The binder covers a largely helical surface of its target, a CBS domain-containing protein, where hydrophobic side chains lie among charged ones, next to a patch of loops and strands.

Target sequence: MNIAFFLTPKEDVVCETLNSSMRQALERMEKYRYTAIPLIDNKGKYVGTLTEGDLLWKLKDTQEFNFKNTSKILLKEIPRHMNNKPVRINSNMEDLVSLAVNQNFVPVIDDNDVFIGIIKRSDIINYCYRELFDKNCNFTLNMR

Starting sequence of the 70-residue minibinder: MKLTKEEKEALKFAKKALKALKAVLEEQEKNPDAGDDDLLGYSEEMEKKIKKAMKLVLKVIRLAKKIEKQ

Modelled complex:
Amino acid sequence: MNIAFFLTPKEDVVCETLNSSMRQALERMEKYRYTAIPLIDNKGKYVGTLTEGDLLWKLKDTQEFNFKNTSKILLKEIPRHMNNKPVRINSNMEDLVSLAVNQNFVPVIDDNDVFIGIIKRSDIINYCYRELFDKNCNFTLNMR
Amino acid sequence: MKLTKEEKEALKFAKKALKALKAVLEEQEKNPDAGDDDLLGYSEEMEKKIKKAMKLVLKVIRLAKKIEKQ
Repeated sequence: MNIAFFLTPKEDVVCETLNSSMRQALERMEKYRYTAIPLIDNKGKYVGTLTEGDLLWKLKDTQEFNFKNTSKILLKEIPRHMNNKPVRINSNMEDLVSLAVNQNFVPVIDDNDVFIGIIKRSDIINYCYRELFDKNCNFTLNMR
Repeated sequence: MKLTKEEKEALKFAKKALKALKAVLEEQEKNPDAGDDDLLGYSEEMEKKIKKAMKLVLKVIRLAKKIEKQ
């Protein structure tokens, strides 16, 4: 099965670069109500996941609690504590589901580590429910 | 068509996985503002249900692969 069926493509994903400011990330997370966003480098490669917790701890470590200064802090300067592991676009369903046990989304990369989108755990859950329901129904009918 | 022992086991876990997935979806309907993209917005109880369901799905996938190799 091709996991591209589940792909939320990069153009529909809220993500940021390492050279984006902390202020930009805060505004994007607020606007879209996201608690975590993928980070990419200047070549478009996936480099990790930035969370609201990472931003909160950076603010706490900053001696001056001043939101005006967040435009001067680059995302590459912010320590990250959670980095969602990606899958390749040609990965199988087992690899995808294995990561989704502990990740609310799974970043998707190509053969050159370039970020092409994400797969949401909710989409995996809905697919698995439909797949198992359909197979169970068909199997039951064939037993009759 | 008679099921093998391995196919009976796979069906057993498929039914368990389906029940667990249904429980997750029903719980999400009760709290529609909570999404799976929200690392901070889900309760520990909901996360437990999701992990249980995903582990059961993983078990089914692995059993199906084992059957195909035979």

On the binder's helix 1, Leu18, Leu21 and Leu25 gather around target Tyr129. Helix 3 lays Met54, Val57, Leu58 and Ile61 against target Val97 and forms salt bridges with target Glu94 and Arg121. A binder loop reaches target Thr35.

All structures here are predicted, and the changes in binding come from a computational assessment of them rather than from measurement. Each variant is built on the running best and compared with it.

## Variant 1: Met1Trp and Leu25Thr

Met1Trp with Leu25Thr is predicted to impair binding severely. Binder position 1 has no lasting target contact in either form. Leu25 rests against target Ile125 and Tyr129, whereas threonine only grazes Tyr129. A polar hydroxyl may suit this hydrophobic patch poorly, though the tryptophan could also contribute.

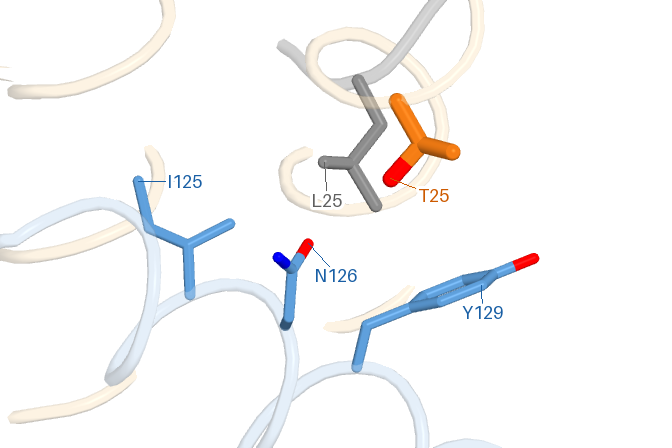
Leu25Thr near target Ile125 and Tyr129, with the old side chain gray, the new one orange and target residues blue. Dashes in these pictures mark polar contacts in a single prediction; the text counts only contacts that most of the models share.

## Variant 2: Leu40Gln

Leu40Gln, in the binder's loop, is predicted to improve binding. Leucine only brushes target Thr35, but glutamine hydrogen-bonds to the backbone of target Tyr32 and lies along Arg33 and Tyr34. Its amide probably helps by pairing with backbone groups, which leucine's side chain cannot do. Binder Asp37 also gains a salt bridge with target Lys120. This variant becomes the running best.

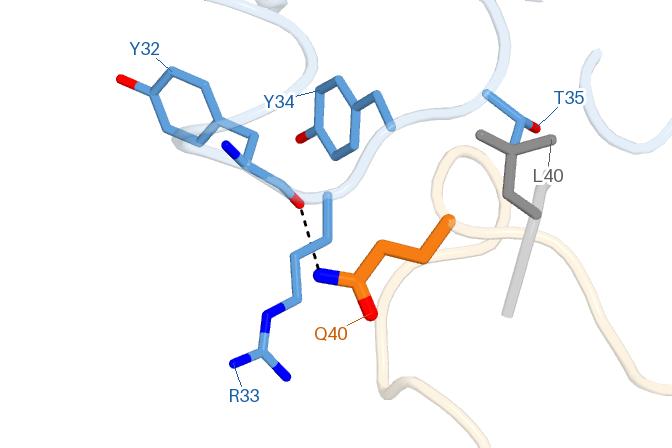
Leu40Gln beside target Tyr32, Arg33 and Tyr34, with the old binder laid onto the new pose.

## Variant 3: Glu47Trp and Lys51Val

Together, Glu47Trp and Lys51Val on helix 3 are predicted to impair binding greatly. Glu47's salt bridge with target Arg121 gives way to glancing contacts between tryptophan and target Asn102 and Arg121. Binder position 51 only skims the target before and after, so the lost charge pair is the likelier cause.

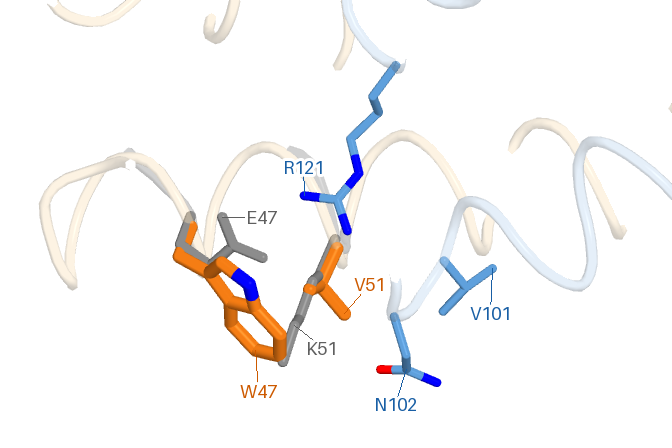
Glu47Trp and Lys51Val with target Val101, Asn102 and Arg121.

## Variant 4: Leu25Phe

Leu25Phe leaves predicted binding essentially unchanged and is not kept. The ring retains target Ile125 and Tyr129 and adds Asn126, while neighbouring binder Val24 loses target Ile125. This site seems to accept a larger hydrophobic group without rewarding it.

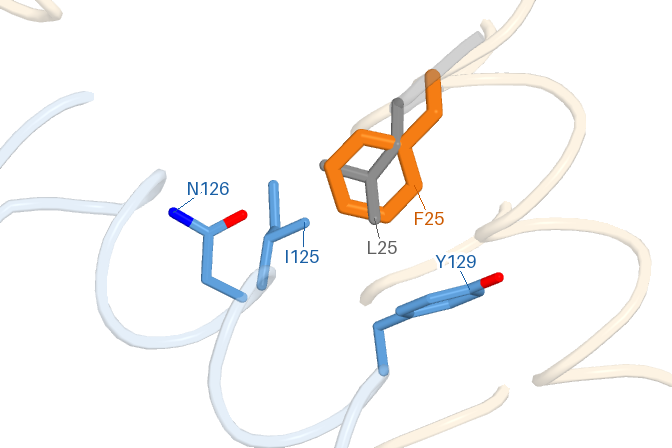
Leu25Phe beside target Ile125, Asn126 and Tyr129.

## Variant 5: Ile61Tyr and Arg62Lys

The helix 3 mutations Ile61Tyr and Arg62Lys are predicted to impair binding. Tyrosine stays against target Glu94 but trades Val97 for Met93. Lysine, though still positive, fails to keep arginine's salt bridge with target Glu94, perhaps because its reach is shorter. Either change could be responsible.

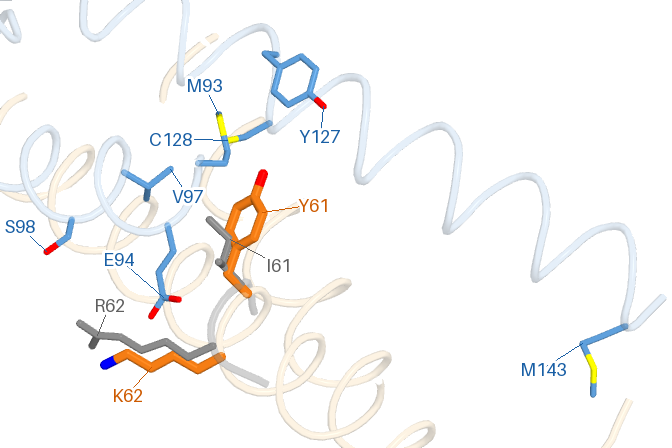
Ile61Tyr and Arg62Lys near target Met93, Glu94 and Val97.

## Variant 6: Met1Trp and Val60Leu

Combining Met1Trp with Val60Leu is predicted to impair binding. The tryptophan again finds no stable partner. On helix 3, Val60 touches target Phe139, whereas leucine meets Leu132 instead, and binder Met54 loses target Ala100. The longer side chain may disturb the helix's fit, but its effect is not isolated.

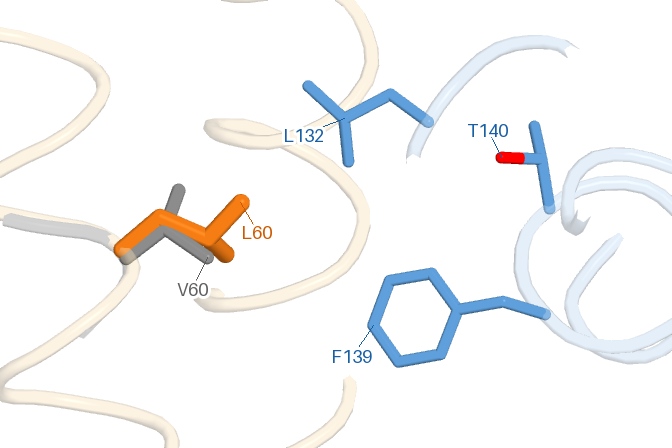
Val60Leu with target Leu132 and Phe139.

## Variant 7: Leu18Phe and Gln40Trp

For Leu18Phe with Gln40Trp, the prediction is strongly impaired binding. Leu18 nestles among target Tyr129, Leu132 and Phe133, but phenylalanine holds no consistent contact. In the loop, tryptophan lies against target Tyr34 and Phe105 without glutamine's hydrogen bond to Tyr32. The binder adopts a different pose, possibly because the original cannot accommodate the added bulk.

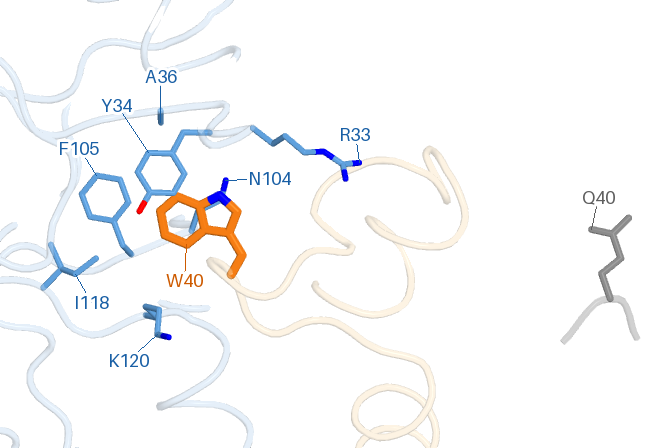
Gln40Trp near target Tyr34 and Phe105, with the old binder superimposed on the new pose.

## Variant 8: Leu3Val and Leu21Tyr

Leu3Val plus Leu21Tyr is predicted to impair binding. Neither residue at binder position 3 engages the target steadily. Tyr21 keeps target Ile125 and Tyr129 and hydrogen-bonds to Asn126, but gives up Cys128. Binder Val24 and Leu25 also lose target Ile125, suggesting that the new hydrogen bond does not repay the disturbed hydrophobic packing.

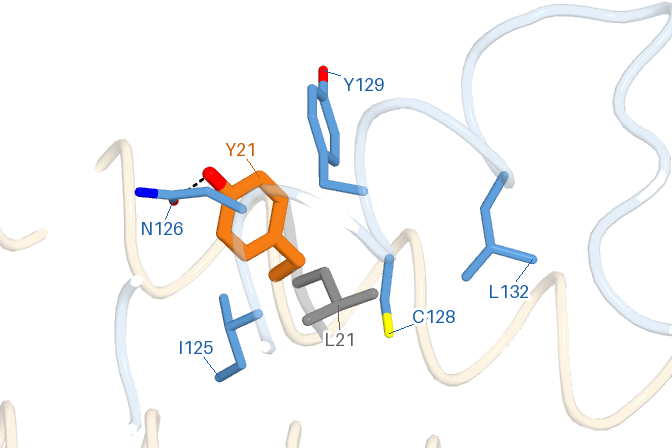
Leu21Tyr among target Ile125, Asn126, Cys128 and Tyr129.

## Variant 9: Met1Val

Met1Val makes no appreciable difference to predicted binding, and the running best stands. Neither side chain holds on to the target, which probably explains why the binder's N-terminus tolerates this swap.

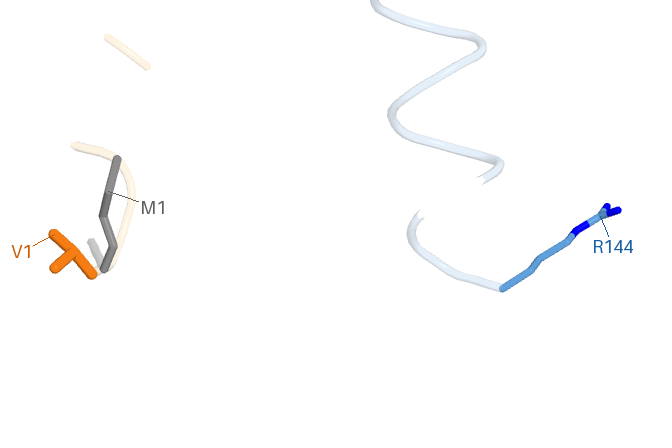
Met1Val shown with target Arg144.

## Variant 10: Leu39Asn and Gln40Tyr

The loop mutations Leu39Asn and Gln40Tyr are predicted to impair binding sharply. Leu39 sits against target Tyr34 and Phe105 while its backbone hydrogen-bonds to Thr35; asparagine merely brushes target Arg33. The pose shifts, and Tyr40 finds new partners, including target Ala36, Phe105 and Ser122. These apparently cannot replace the loop's original hydrophobic and backbone anchoring.

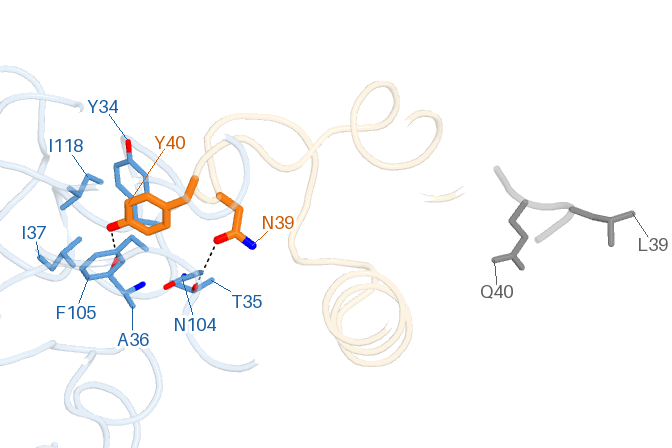
Leu39Asn and Gln40Tyr near target Tyr34, Thr35 and Phe105, with the old binder overlaid on the new pose.

## Variant 11: Leu18Val and Asp37Leu

With Leu18Val and Asp37Leu, predicted binding stays about the same, and neither is carried forward. Valine still reaches target Tyr129, Leu132 and Phe133, so a smaller aliphatic group seems sufficient. In the loop, Leu37 loses aspartate's hydrogen bond to target Tyr34 and salt bridge with Lys120. Those bonds may be dispensable, or offset as binder Leu39 gains target Ile118.

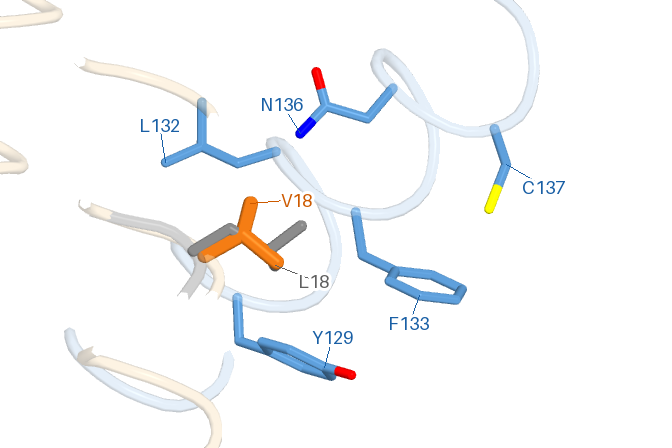
Leu18Val beside target Tyr129, Leu132 and Phe133.

## Variant 12: Leu25Val

Leu25Val is predicted to be roughly neutral for binding and is not retained. Valine keeps target Tyr129 but loses Ile125. Since valine and threonine are similar in shape, the large predicted loss in variant 1 more likely reflects threonine's polarity, or the accompanying Met1Trp, than reduced size.

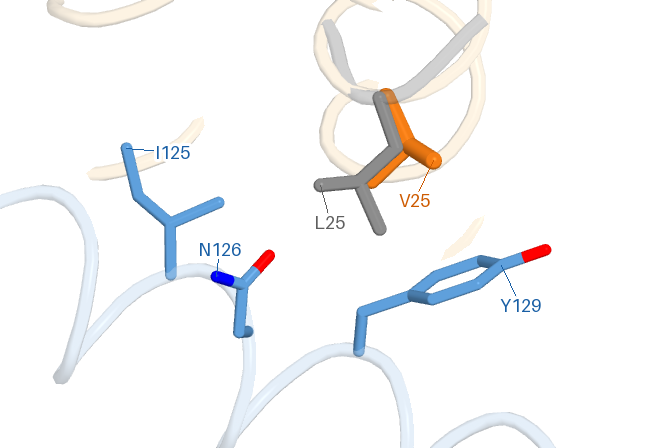
Leu25Val with target Ile125, Asn126 and Tyr129.

## Variant 13: Asp37Asn and Leu39Met

Pairing Asp37Asn with Leu39Met is predicted to impair binding. Asparagine loses aspartate's links to target Tyr34 and Lys120, while methionine preserves leucine's contacts and adds target Ile118. Helix 1 also rearranges its contacts, with binder Leu21 leaving target Cys128 and Tyr129. Because variant 11 tolerates losing Asp37, the loop contacts alone do not explain the result.

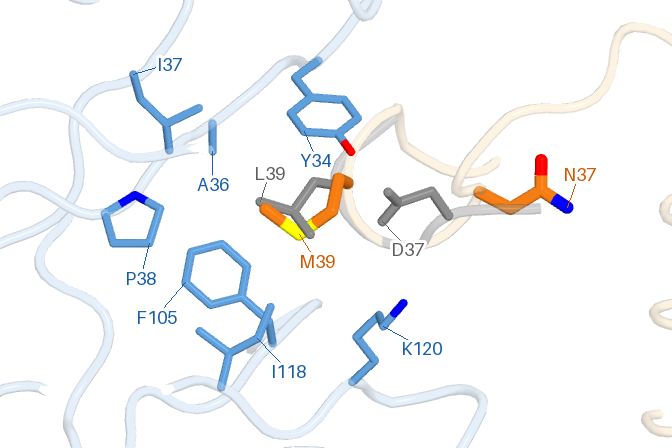
Asp37Asn and Leu39Met near target Tyr34, Phe105, Ile118 and Lys120.

## Variant 14: Asp37Leu and Gly41Leu

Asp37Leu with Gly41Leu is predicted to impair binding heavily. Leu37 again loses hold of the target. Where Gly41 hardly meets target Thr35, leucine makes a backbone hydrogen bond to it and reaches target Met82, but binder Leu18 loses target Tyr129 and Phe133. Glycine may permit a loop shape that seats helix 1, although its replacement is not tested alone.

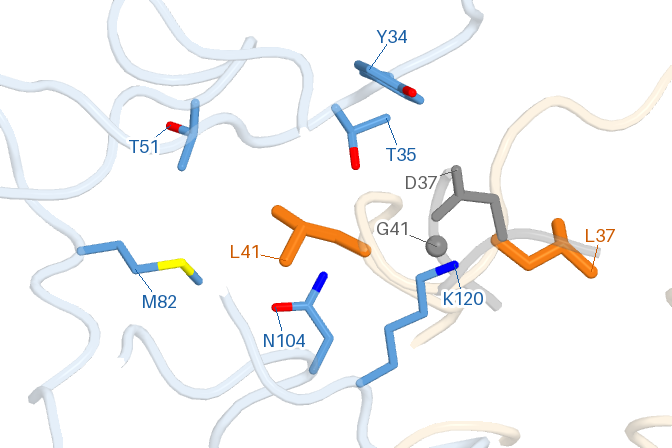
Asp37Leu and Gly41Leu with target Tyr34, Thr35, Met82 and Lys120.

## Variant 15: Asp37Phe and Ile61Leu

Asp37Phe and Ile61Leu together bring a large predicted impairment of binding. Phenylalanine exchanges aspartate's polar bonds for a faint touch on target Ser122. Leu61 keeps target Val97 but leaves Glu94 for Met93, Phe139 and Met143. Binder Leu21 again loses target Cys128 and Tyr129, so the cost may lie partly in how helix 1 sits.

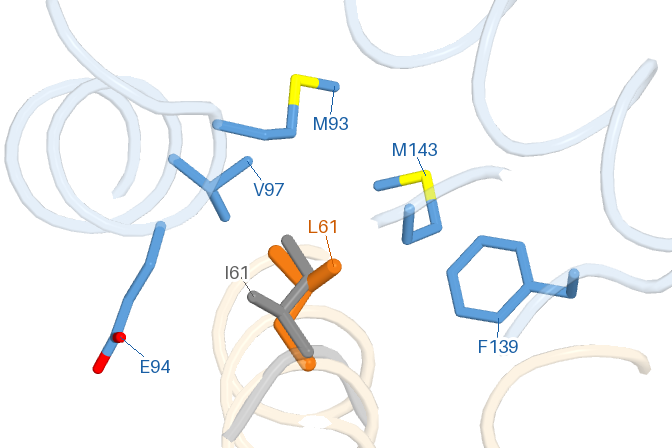
Ile61Leu among target Met93, Glu94, Val97, Phe139 and Met143.

## Variant 16: Asp38Glu

Asp38Glu, in the binder's loop, is predicted to impair binding. Aspartate hydrogen-bonds to the side chain of target Ser122 and the backbones of Arg121 and Ser122, at the start of a helix, where free amide groups welcome a carboxylate. Glutamate keeps most contacts but loses the Arg121 backbone bond. With charge unchanged, its extra length probably spoils the geometry.

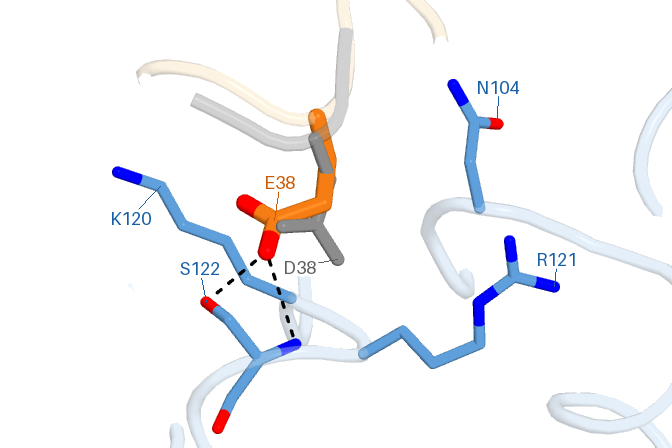
Asp38Glu beside target Asn104, Lys120, Arg121 and Ser122.

## Variant 17: Leu39Met and Met54Leu

Leu39Met with Met54Leu is predicted to improve binding, and both enter the running best. Flexible Met39 keeps target Tyr34, Phe105 and the hydrogen bonds to Thr35, and adds Pro38. On helix 3, Leu54 retains target Val97, Ala100 and Val101 but releases Arg121, Ile124 and Ile125. Binder Tyr42 gains target Asn104, and binder Lys51 settles against target Val101, suggesting a better overall fit. Leu39Met also appears in the unfavorable variant 13, and neither mutation can be credited alone.

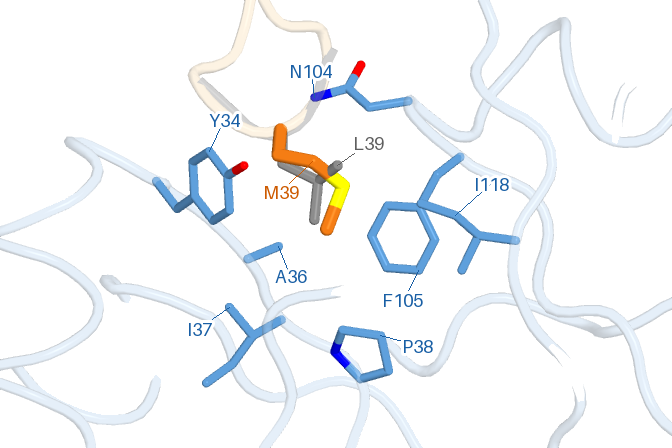
Leu39Met near target Tyr34, Pro38 and Phe105.

## What the target asks of a binder

The best design overall carries Leu39Met, Leu40Gln and Met54Leu. Its interface is confidently modelled, and it is predicted to bind better than the start.

Final sequence: MKLTKEEKEALKFAKKALKALKAVLEEQEKNPDAGDDDMQGYSEEMEKKIKKALKLVLKVIRLAKKIEKQ

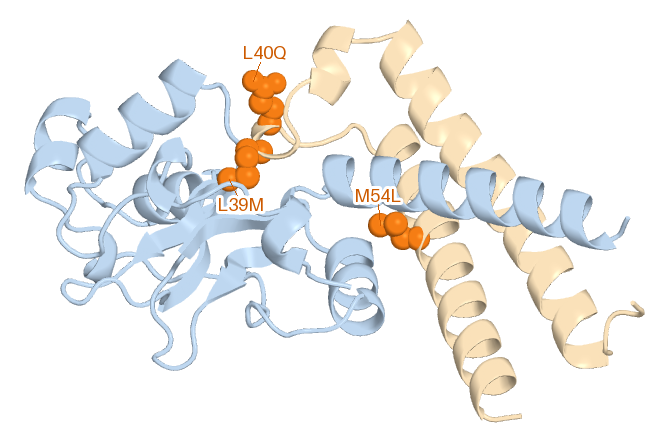
The final complex, with the target pale blue, the binder pale orange and the side chains changed by Leu39Met, Leu40Gln and Met54Leu as orange spheres.

On helix 1, the predictions favor aliphatic side chains at binder positions 18 and 21, around target Tyr129, while position 25 accepts hydrophobic groups of several sizes. On helix 3, they favor aliphatic residues at 54, 57, 58 and 61 over target Val97, flanked by binder Glu47 pairing with target Arg121 and binder Arg62 and Lys65 with target Glu94.

In the binder's loop, they favor a short carboxylate at 38, a hydrophobic side chain at 39, glutamine at 40 to bond with the target backbone, and probably glycine at 41. Lengthening Asp38 is disfavored. So, on the less certain evidence of paired mutations, are aromatic residues at 18, 21, 40, 47 and 61, polar ones at 25 and 39, and the loss of helix 3's salt bridges.